The target is small ribosomal subunit protein bS6 from Myxococcia.

Target sequence: MNLREYETLYILKPDLPDDQVAKLNERLTGVLGREGARILRLDVWGRKKLAYEVRKNPKGLYVHLSYLSQPQVVAEFERNLRVIESVIKYQTIRIADNVDVEERLRRQEAEDRLRAAEEARRAAEGPKVTESISETSEDNPREARSQKTSDSEAGEGRKDEAEFEGRKED

Starting antibody Fv, with its heavy chain (HC) and light chain (LC) each numbered sequentially: VH: QVQLKESGPGLVAPSQSLSITCTVSGFSLTAYATSWIRQPPGKGLEWLGVIWSLGQTAYNSAFLSRLSISKDNSKSQVFLKMNSLQTDDTAIYYCVRDDFFVIDVWGAGTTVTVSS VL: DVLMTQTPLSLPVSLGDQASISCRSSQSLLDFNGISLLEWYLQKPGQSPQLLIYKASNRHSGVPDRFSGSGSGTDFTLKINRVEAEDLGLYYCFQNLRVPYTFGGGTKLEIK

This is the structural model for those sequences.
Amino acid sequence: MNLREYETLYILKPDLPDDQVAKLNERLTGVLGREGARILRLDVWGRKKLAYEVRKNPKGLYVHLSYLSQPQVVAEFERNLRVIESVIKYQTIRIADNVDVEERLRRQEAEDRLRAAEEARRAAEGPKVTESISETSEDNPREARSQKTSDSEAGEGRKDEAEFEGRKED
Amino acid sequence: QVQLKESGPGLVAPSQSLSITCTVSGFSLTAYATSWIRQPPGKGLEWLGVIWSLGQTAYNSAFLSRLSISKDNSKSQVFLKMNSLQTDDTAIYYCVRDDFFVIDVWGAGTTVTVSS
Amino acid sequence: DVLMTQTPLSLPVSLGDQASISCRSSQSLLDFNGISLLEWYLQKPGQSPQLLIYKASNRHSGVPDRFSGSGSGTDFTLKINRVEAEDLGLYYCFQNLRVPYTFGGGTKLEIK
């Protein structure tokens, strides 16, 4: 009747090429779509250090997927995650019961618009906030070329620890 | 019954833009990917690009920035736009369904002739 | 880009012959599950291509048993046991693993 809201976090081998990540994500979201789920958002969070090695991988590529479905769809979805070798770990949590699907979709669309607007504002603000004083150098869109100072890696790991108790059975 | 039907302009002058609409039926664009493929007269098949079920795209680098693929899920339509046409862009243009990395259904194709 | 090399380019046969077409890729076609993403198509004159074989060896629905695909990784073969008149046309292999997806150059199966 009513759908439930779920979030699945899955971790991929860190060396999986980007176009294979895209195909894997298409496979997984396709499984959900064909089982009657409604996809809210898929986010690739990036490669992160794991709290411990998983299948000899000290890092993993994190993918976060939010969706509305019946509970039995989650079992089928996780079965698909379990058989994919490049998926080294996964976990699903239930966020809400008895979700009004159309209201939740409208809310997701509004959230997505706000996120896009914030990203656009951030891009427009860049590091050139103080250049308005004198517009002598007509060609200011070039700070990207001025400093390729390598990102000598902040050293400290992210505050977002890679603790994730997934279900990946062999 | 799964079908894809291409609708395009037929004749286009050089340097102009091409727009083709693929109307699909029998499946949802939110559950399947759609690719565009072309075939110049008397020649082989050439993959142009894909739009994924969630709307992301990938393109054949030979066409770089002159291709754009978009869709409208509610209208069951996929759109191909190609800029700066030349006579060697003359071809039959197909839209095709991708079922978990298998191209299983082809449209009938629409012929686009680029001629002055 | 993954280069797909088909041989032969032209394959003249008599009806009832066995036909064999080779396709080689410049890179492995194994996906994230170890499945070779290699497809075979037949294009009859004046028609759209039609799927024959997917994932290297699986016959598409409605394809006769006389068609079989084999191979893995980089080397693939399509075989037609007892060629019939309806089998004549252009055969293409296709990889759907790595962008840009690419076709082989084609093989024309024709009467001697």

All structures and outcomes here are computed predictions, judged at the interface, and none has been measured.

What happens with HC L54V and LC F32Y?

Result: The pair is predicted to improve binding and becomes the parent. In CDR-H2, HC L54 lay against target T29, I39 and L42, which the shorter valine only grazes. In CDR-L1, LC F32 rested on target K23, L24 and I84, whereas tyrosine hydrogen-bonds to target R27. Its hydroxyl may suit this partly charged surface, though either swap could be responsible.

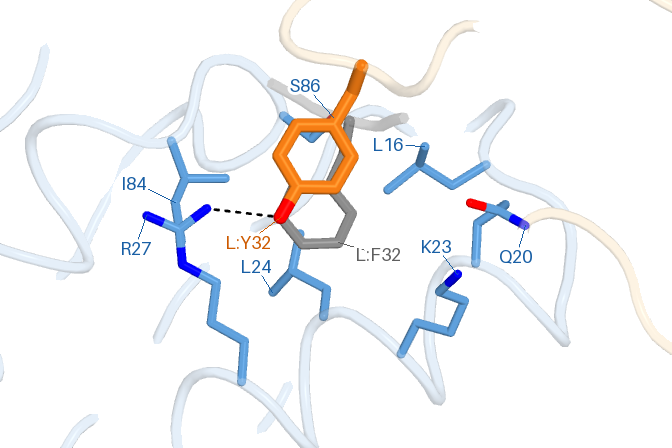
LC F32Y near target K23, L24, R27 and I84, with the old side chain gray, the new one orange and target residues blue. Each close-up shows one of several predicted models, with close polar atoms joined by dashes; the text counts only contacts that most of the models share.

How does HC T30F/A31G fare in CDR-H1?

Result: Predicted binding improves, and both swaps are carried forward. HC T30 hardly reached the target, but phenylalanine settles against target R38, whose flat guanidinium group makes arginine a good partner for rings. HC G31 gives up alanine's packing on target G33 and R34 while keeping the backbone hydrogen bond to R34.

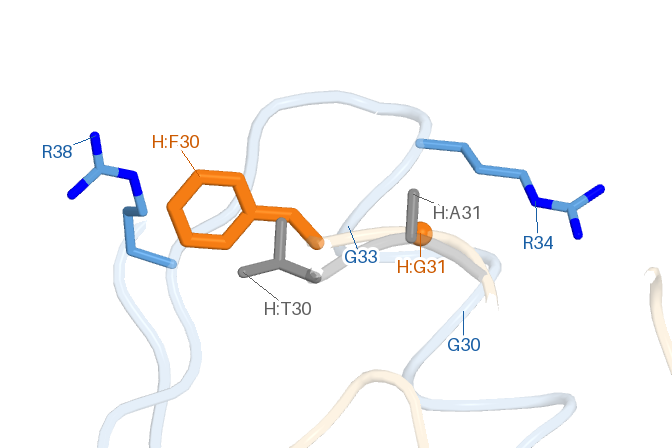
HC T30F/A31G beside target G33, R34 and R38.

What does HC G31K/F100L do?

Result: It is predicted to impair binding severely. No reliable pose emerges, so the new contacts are unknown. In the parent, HC G31 bonds to target R34, and HC F100 in CDR-H3 covers target R27, G30, V31 and R34. Lysine may be crowded or repelled by R34, and leucine may cover that stretch of helix less well.

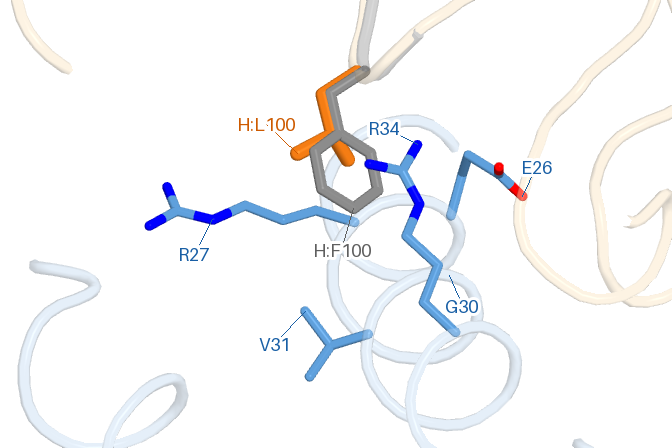
HC F100L, overlaid on the parent's pose, with target R27, G30, V31 and R34.

What if the ring moves along by one position, with HC F30T/G31F?

Result: Modelled binding is far worse, again without a dependable pose. The variant removes the ring that met target R38 and adds bulk where the HC backbone approaches target R34. Threonine at HC 30 was tolerated in the starting design, so crowding at HC 31 is a reasonable suspicion.

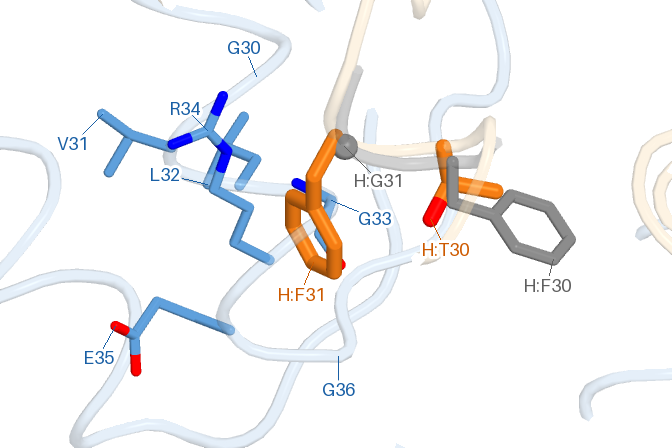
HC F30T/G31F, overlaid on the parent's pose, near target G33 and R34.

How does the interface respond to HC Y32R/F101T?

Result: These swaps are predicted to impair binding sharply. HC Y32 leaned on target R34, while arginine instead makes a backbone hydrogen bond to target E26. HC F101 spanned target K23, E26 and R27, but threonine just brushes K23. The binder shifts, and HC F30 and G31 lose their hold on target R38 and R34.

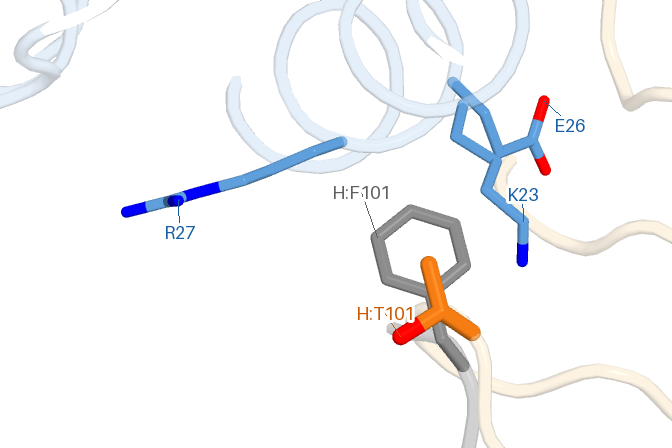
HC F101T beside target K23, E26 and R27.

What about adding a hydroxyl with HC F100Y and removing one with LC Y32F?

Result: Predicted binding is about the same, so the parent stays. In a shifted pose, HC Y100 keeps target R27 but leaves G30, V31 and R34 for K23. LC Y32, which in this parent rests on target L16 and Q20, gives way to a phenylalanine on target L24, I84 and S86. The salt bridge from HC D99 to target R34 is lost, perhaps offset by the new contacts.

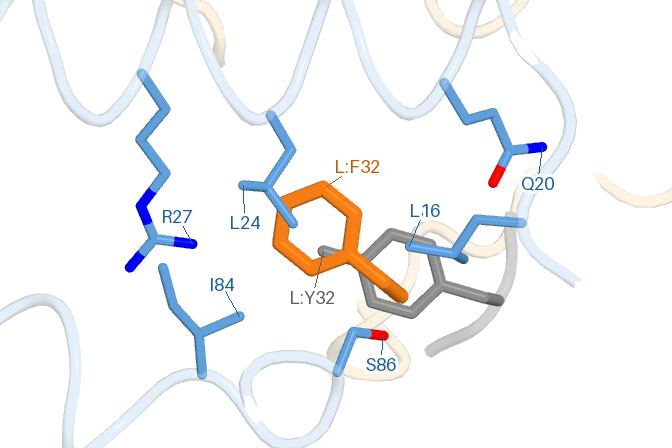
LC Y32F among target L16, Q20, L24, I84 and S86.

What comes of LC Y32E/N96F?

Result: There is no clear change in predicted binding, and neither swap is kept. LC E32 trades packing on target L16 and Q20 for a hydrogen bond to target S86. In CDR-L3, LC F96 makes the same backbone hydrogen bond to target K23 as asparagine did. HC F100 loses part of its footprint, while HC W52 gains target A22, so the changes may cancel.

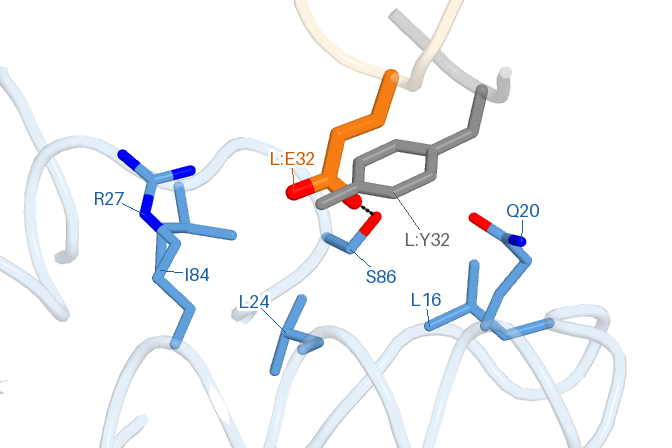
LC Y32E with target L16, Q20 and S86.

Where do HC S53N and LC N96K lead?

Result: Together they are predicted to impair binding. HC S53 hydrogen-bonded to target E26 and T29, but the longer asparagine holds only T29. LC K96 retains the backbone bond to target K23 while bringing a like charge close to it. The pose moves and HC D99 loses its salt bridge to target R34. Poor fit and repulsion could both contribute.

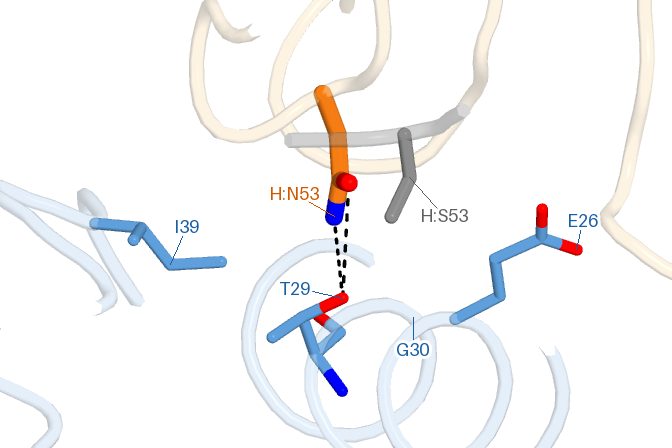
HC S53N beside target E26 and T29.

What is the effect of HC G31A/Y32R?

Result: Predicted binding drops steeply. HC A31 touches target G33 but lacks glycine's backbone bond to target R34. HC R32 still lies against R34, now pairing positive with positive, and the HC D99 salt bridge disappears. Earlier designs accommodated alanine at HC 31, which makes the arginine the likelier problem.

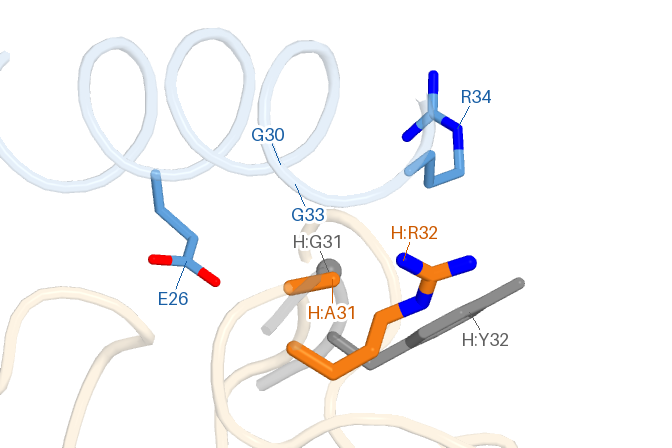
HC G31A/Y32R near target E26, G33 and R34.

How does HC W52Y/F101E compare with the parent?

Result: This variant is predicted to improve binding and takes over as the parent. HC Y52 keeps tryptophan's contact with target E26 and adds A22. HC E101 touches only target K23, where phenylalanine also reached E26 and R27. Nearby, HC A33 gains packing and a backbone hydrogen bond with E26. Smaller side chains may let the helix nestle closer, and an acid plausibly suits the basic K23 and R27, although no salt bridge to them appears.

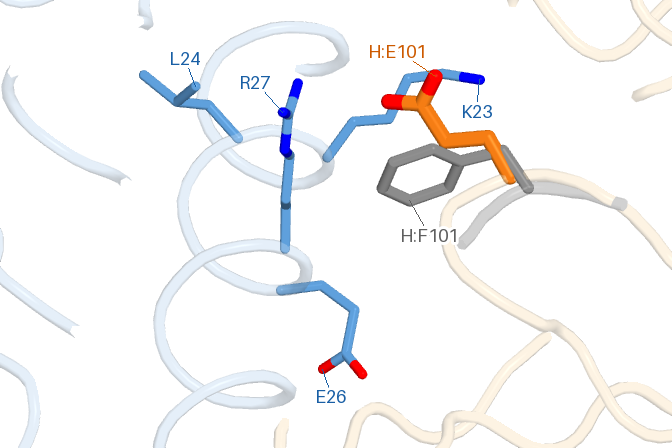
HC F101E beside target K23, E26 and R27.

What happens further along CDR-H2, with HC Q56I/T57Y?

Result: Binding is predicted to weaken. HC I56 only skims target L42, as glutamine did, and neither threonine nor tyrosine at HC 57 makes a lasting contact. The contacts do not explain the loss.

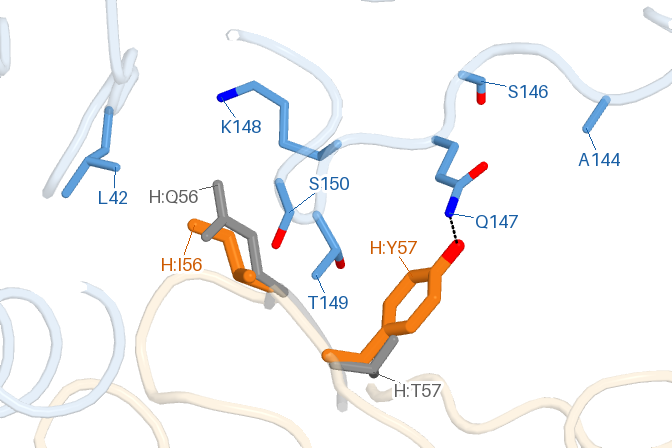
HC Q56I/T57Y with target L42 and the stretch from S146 to S150.

What does a little extra bulk do in HC A33T/G55A?

Result: It is predicted to impair binding greatly. HC T33 hydrogen-bonds to target E26, but alanine's backbone bond and packing there are gone. HC 55 stays clear of the target either way. As the pose shifts, HC S53 loses its bonds to E26 and the acidic HC D98 comes close to that glutamate. Threonine may crowd the site, or losing glycine may reshape CDR-H2.

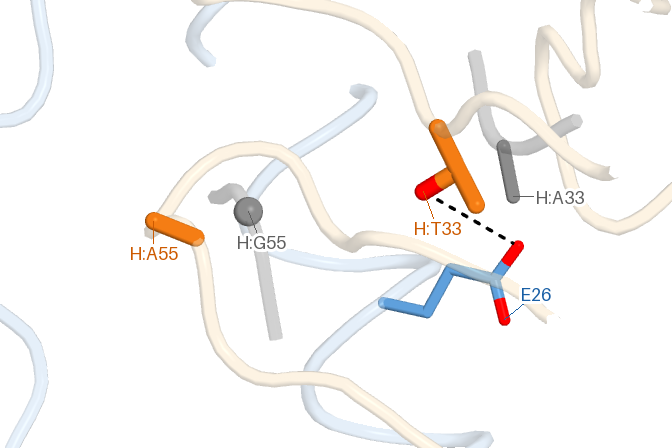
HC A33T/G55A with target E26.

How do the charges in HC A33K and LC N96E play out?

Result: A large loss of binding is predicted. HC K33 forms a salt bridge with target E26, but it loses alanine's backbone bond and sits near the like-charged target K23. LC E96 simply keeps the backbone bond to K23. The binder moves, costing HC Y32, Y52 and S53 contacts with target R34, A22 and E26, respectively. A new salt bridge seems poor compensation for disturbing its neighbors.

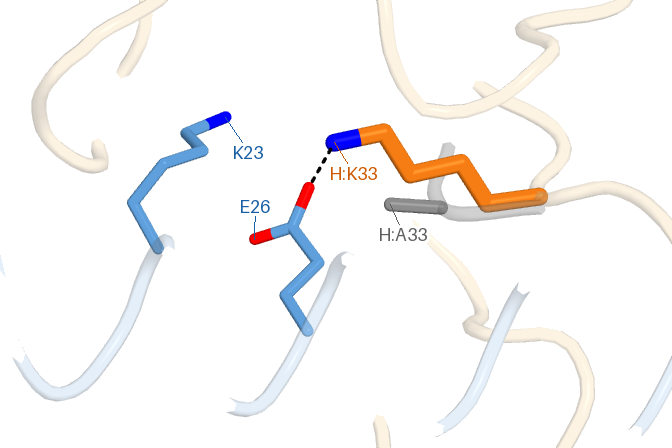
HC A33K with target K23 and E26.

What follows from HC S53T and LC N33D?

Result: Modelled binding gets worse. HC T53 preserves serine's hydrogen bonds to target E26 and T29 and adds packing on E26, yet HC F100 slips off target G30 and V31. LC 33 remains at the fringe, now placing an acid near target E85. The extra methyl may nudge the helix, or the acids may repel.

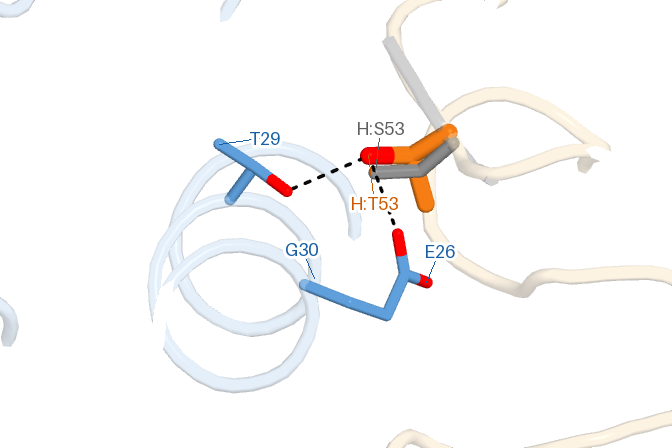
HC S53T beside target E26, T29 and G30.

What about HC E101Y together with LC Y32N?

Result: The pair is predicted to leave binding essentially unchanged and is not adopted. HC Y101 still touches target K23 and adds a hydrogen bond to its backbone, while LC Y101 loses its own grip on K23. LC N32 leaves target L16 and Q20 to bond with S86. Both swapped positions appear to accept quite different side chains.

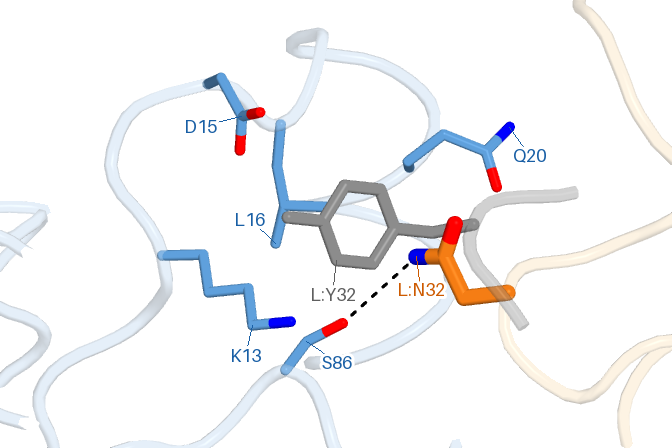
LC Y32N near target L16, Q20 and S86.

What if HC G31A/Y52W restores those two starting residues?

Result: The reversion is predicted to impair binding. HC A31 packs against target G33 and R34 in place of glycine's backbone bond. HC W52 adds target K23 to tyrosine's contacts with A22 and E26, but LC Y101 stops packing on K23 and LC Y32 loses its bond to target Q20. The larger residues touch more of the target, apparently without fitting better.

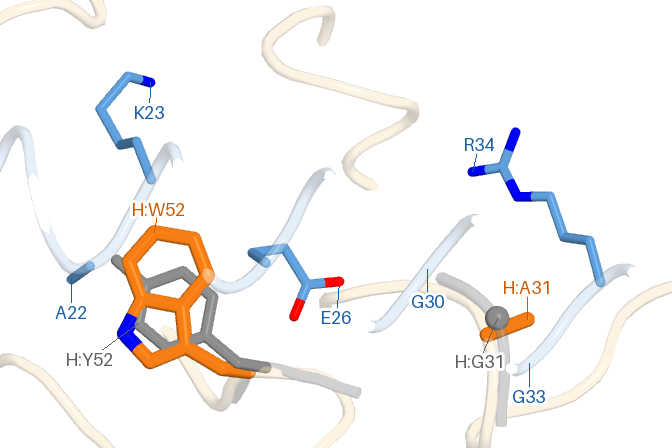
HC G31A/Y52W with target A22, K23, E26, G33 and R34.

How does the binder take HC Y32K and LC N96Y?

Result: Predicted binding suffers badly. HC K32 abandons target R34 and scarcely reaches E26, while LC Y96 keeps the usual backbone bond to target K23. In the altered pose HC E101 gains a salt bridge to target R27, but HC G31 and A33 lose their backbone bonds to R34 and E26. As with arginine, a positive charge at HC 32 seems to unseat CDR-H1.

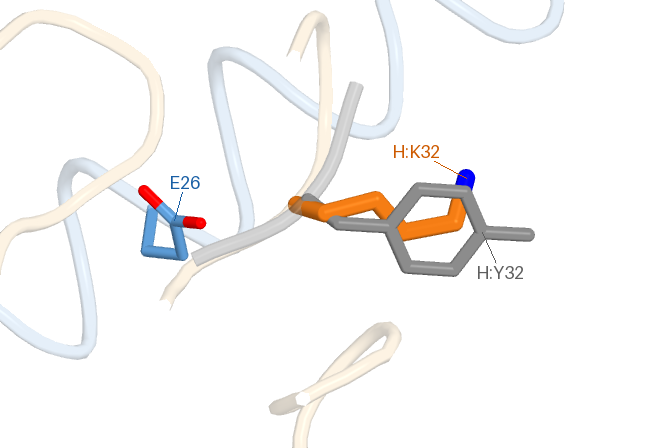
HC Y32K near target E26, with the parent overlaid on the variant's pose.

The best design overall carries HC T30F/A31G/W52Y/L54V/F101E and LC F32Y. It has a confidently modelled interface and is predicted to bind far better than the start.

Final sequence: VH: QVQLKESGPGLVAPSQSLSITCTVSGFSLFGYATSWIRQPPGKGLEWLGVIYSVGQTAYNSAFLSRLSISKDNSKSQVFLKMNSLQTDDTAIYYCVRDDFEVIDVWGAGTTVTVSS VL: DVLMTQTPLSLPVSLGDQASISCRSSQSLLDYNGISLLEWYLQKPGQSPQLLIYKASNRHSGVPDRFSGSGSGTDFTLKINRVEAEDLGLYYCFQNLRVPYTFGGGTKLEIK

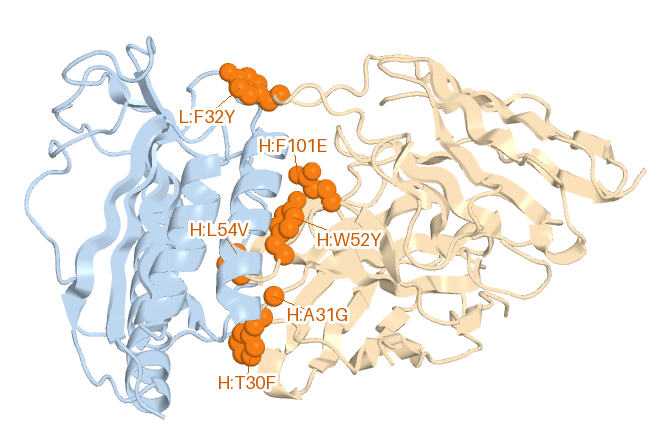
The final complex, with the target pale blue, the binder pale orange and side chains that differ from the start as orange spheres.

So what does this target want? Every swap came with a partner, so individual preferences are inferences, but the predictions favor a close fit along the target helix from D19 to R34.

At one end, they favor rings against the target's arginines: HC F30 on R38, HC Y32 on R34 and HC F100 across R27 to R34, with the acidic HC D99 pairing with R34. Glycine at HC 31 leaves room for a backbone bond there. In the middle, target E26 and T29 are best met by the small HC A33 and S53, flanked by HC Y52 and V54.

At the other end, LC R98 forms a salt bridge with target D19, LC V99 adds a backbone bond, and LC L97 rests on target Q20. Target K23 is held by LC Y101, HC E101 and the backbone of LC 96, whose bond survives every side chain tried. Tyrosine at LC 32 and glutamate at HC 101 belong to the best design, though both positions look adaptable.

The predictions argue against positive charge at HC 32 or close to target K23, and against enlarging HC 31, 33 or 53. Above all, they disfavor gaining a contact at the expense of the hydrogen bonds around target E26 and R34.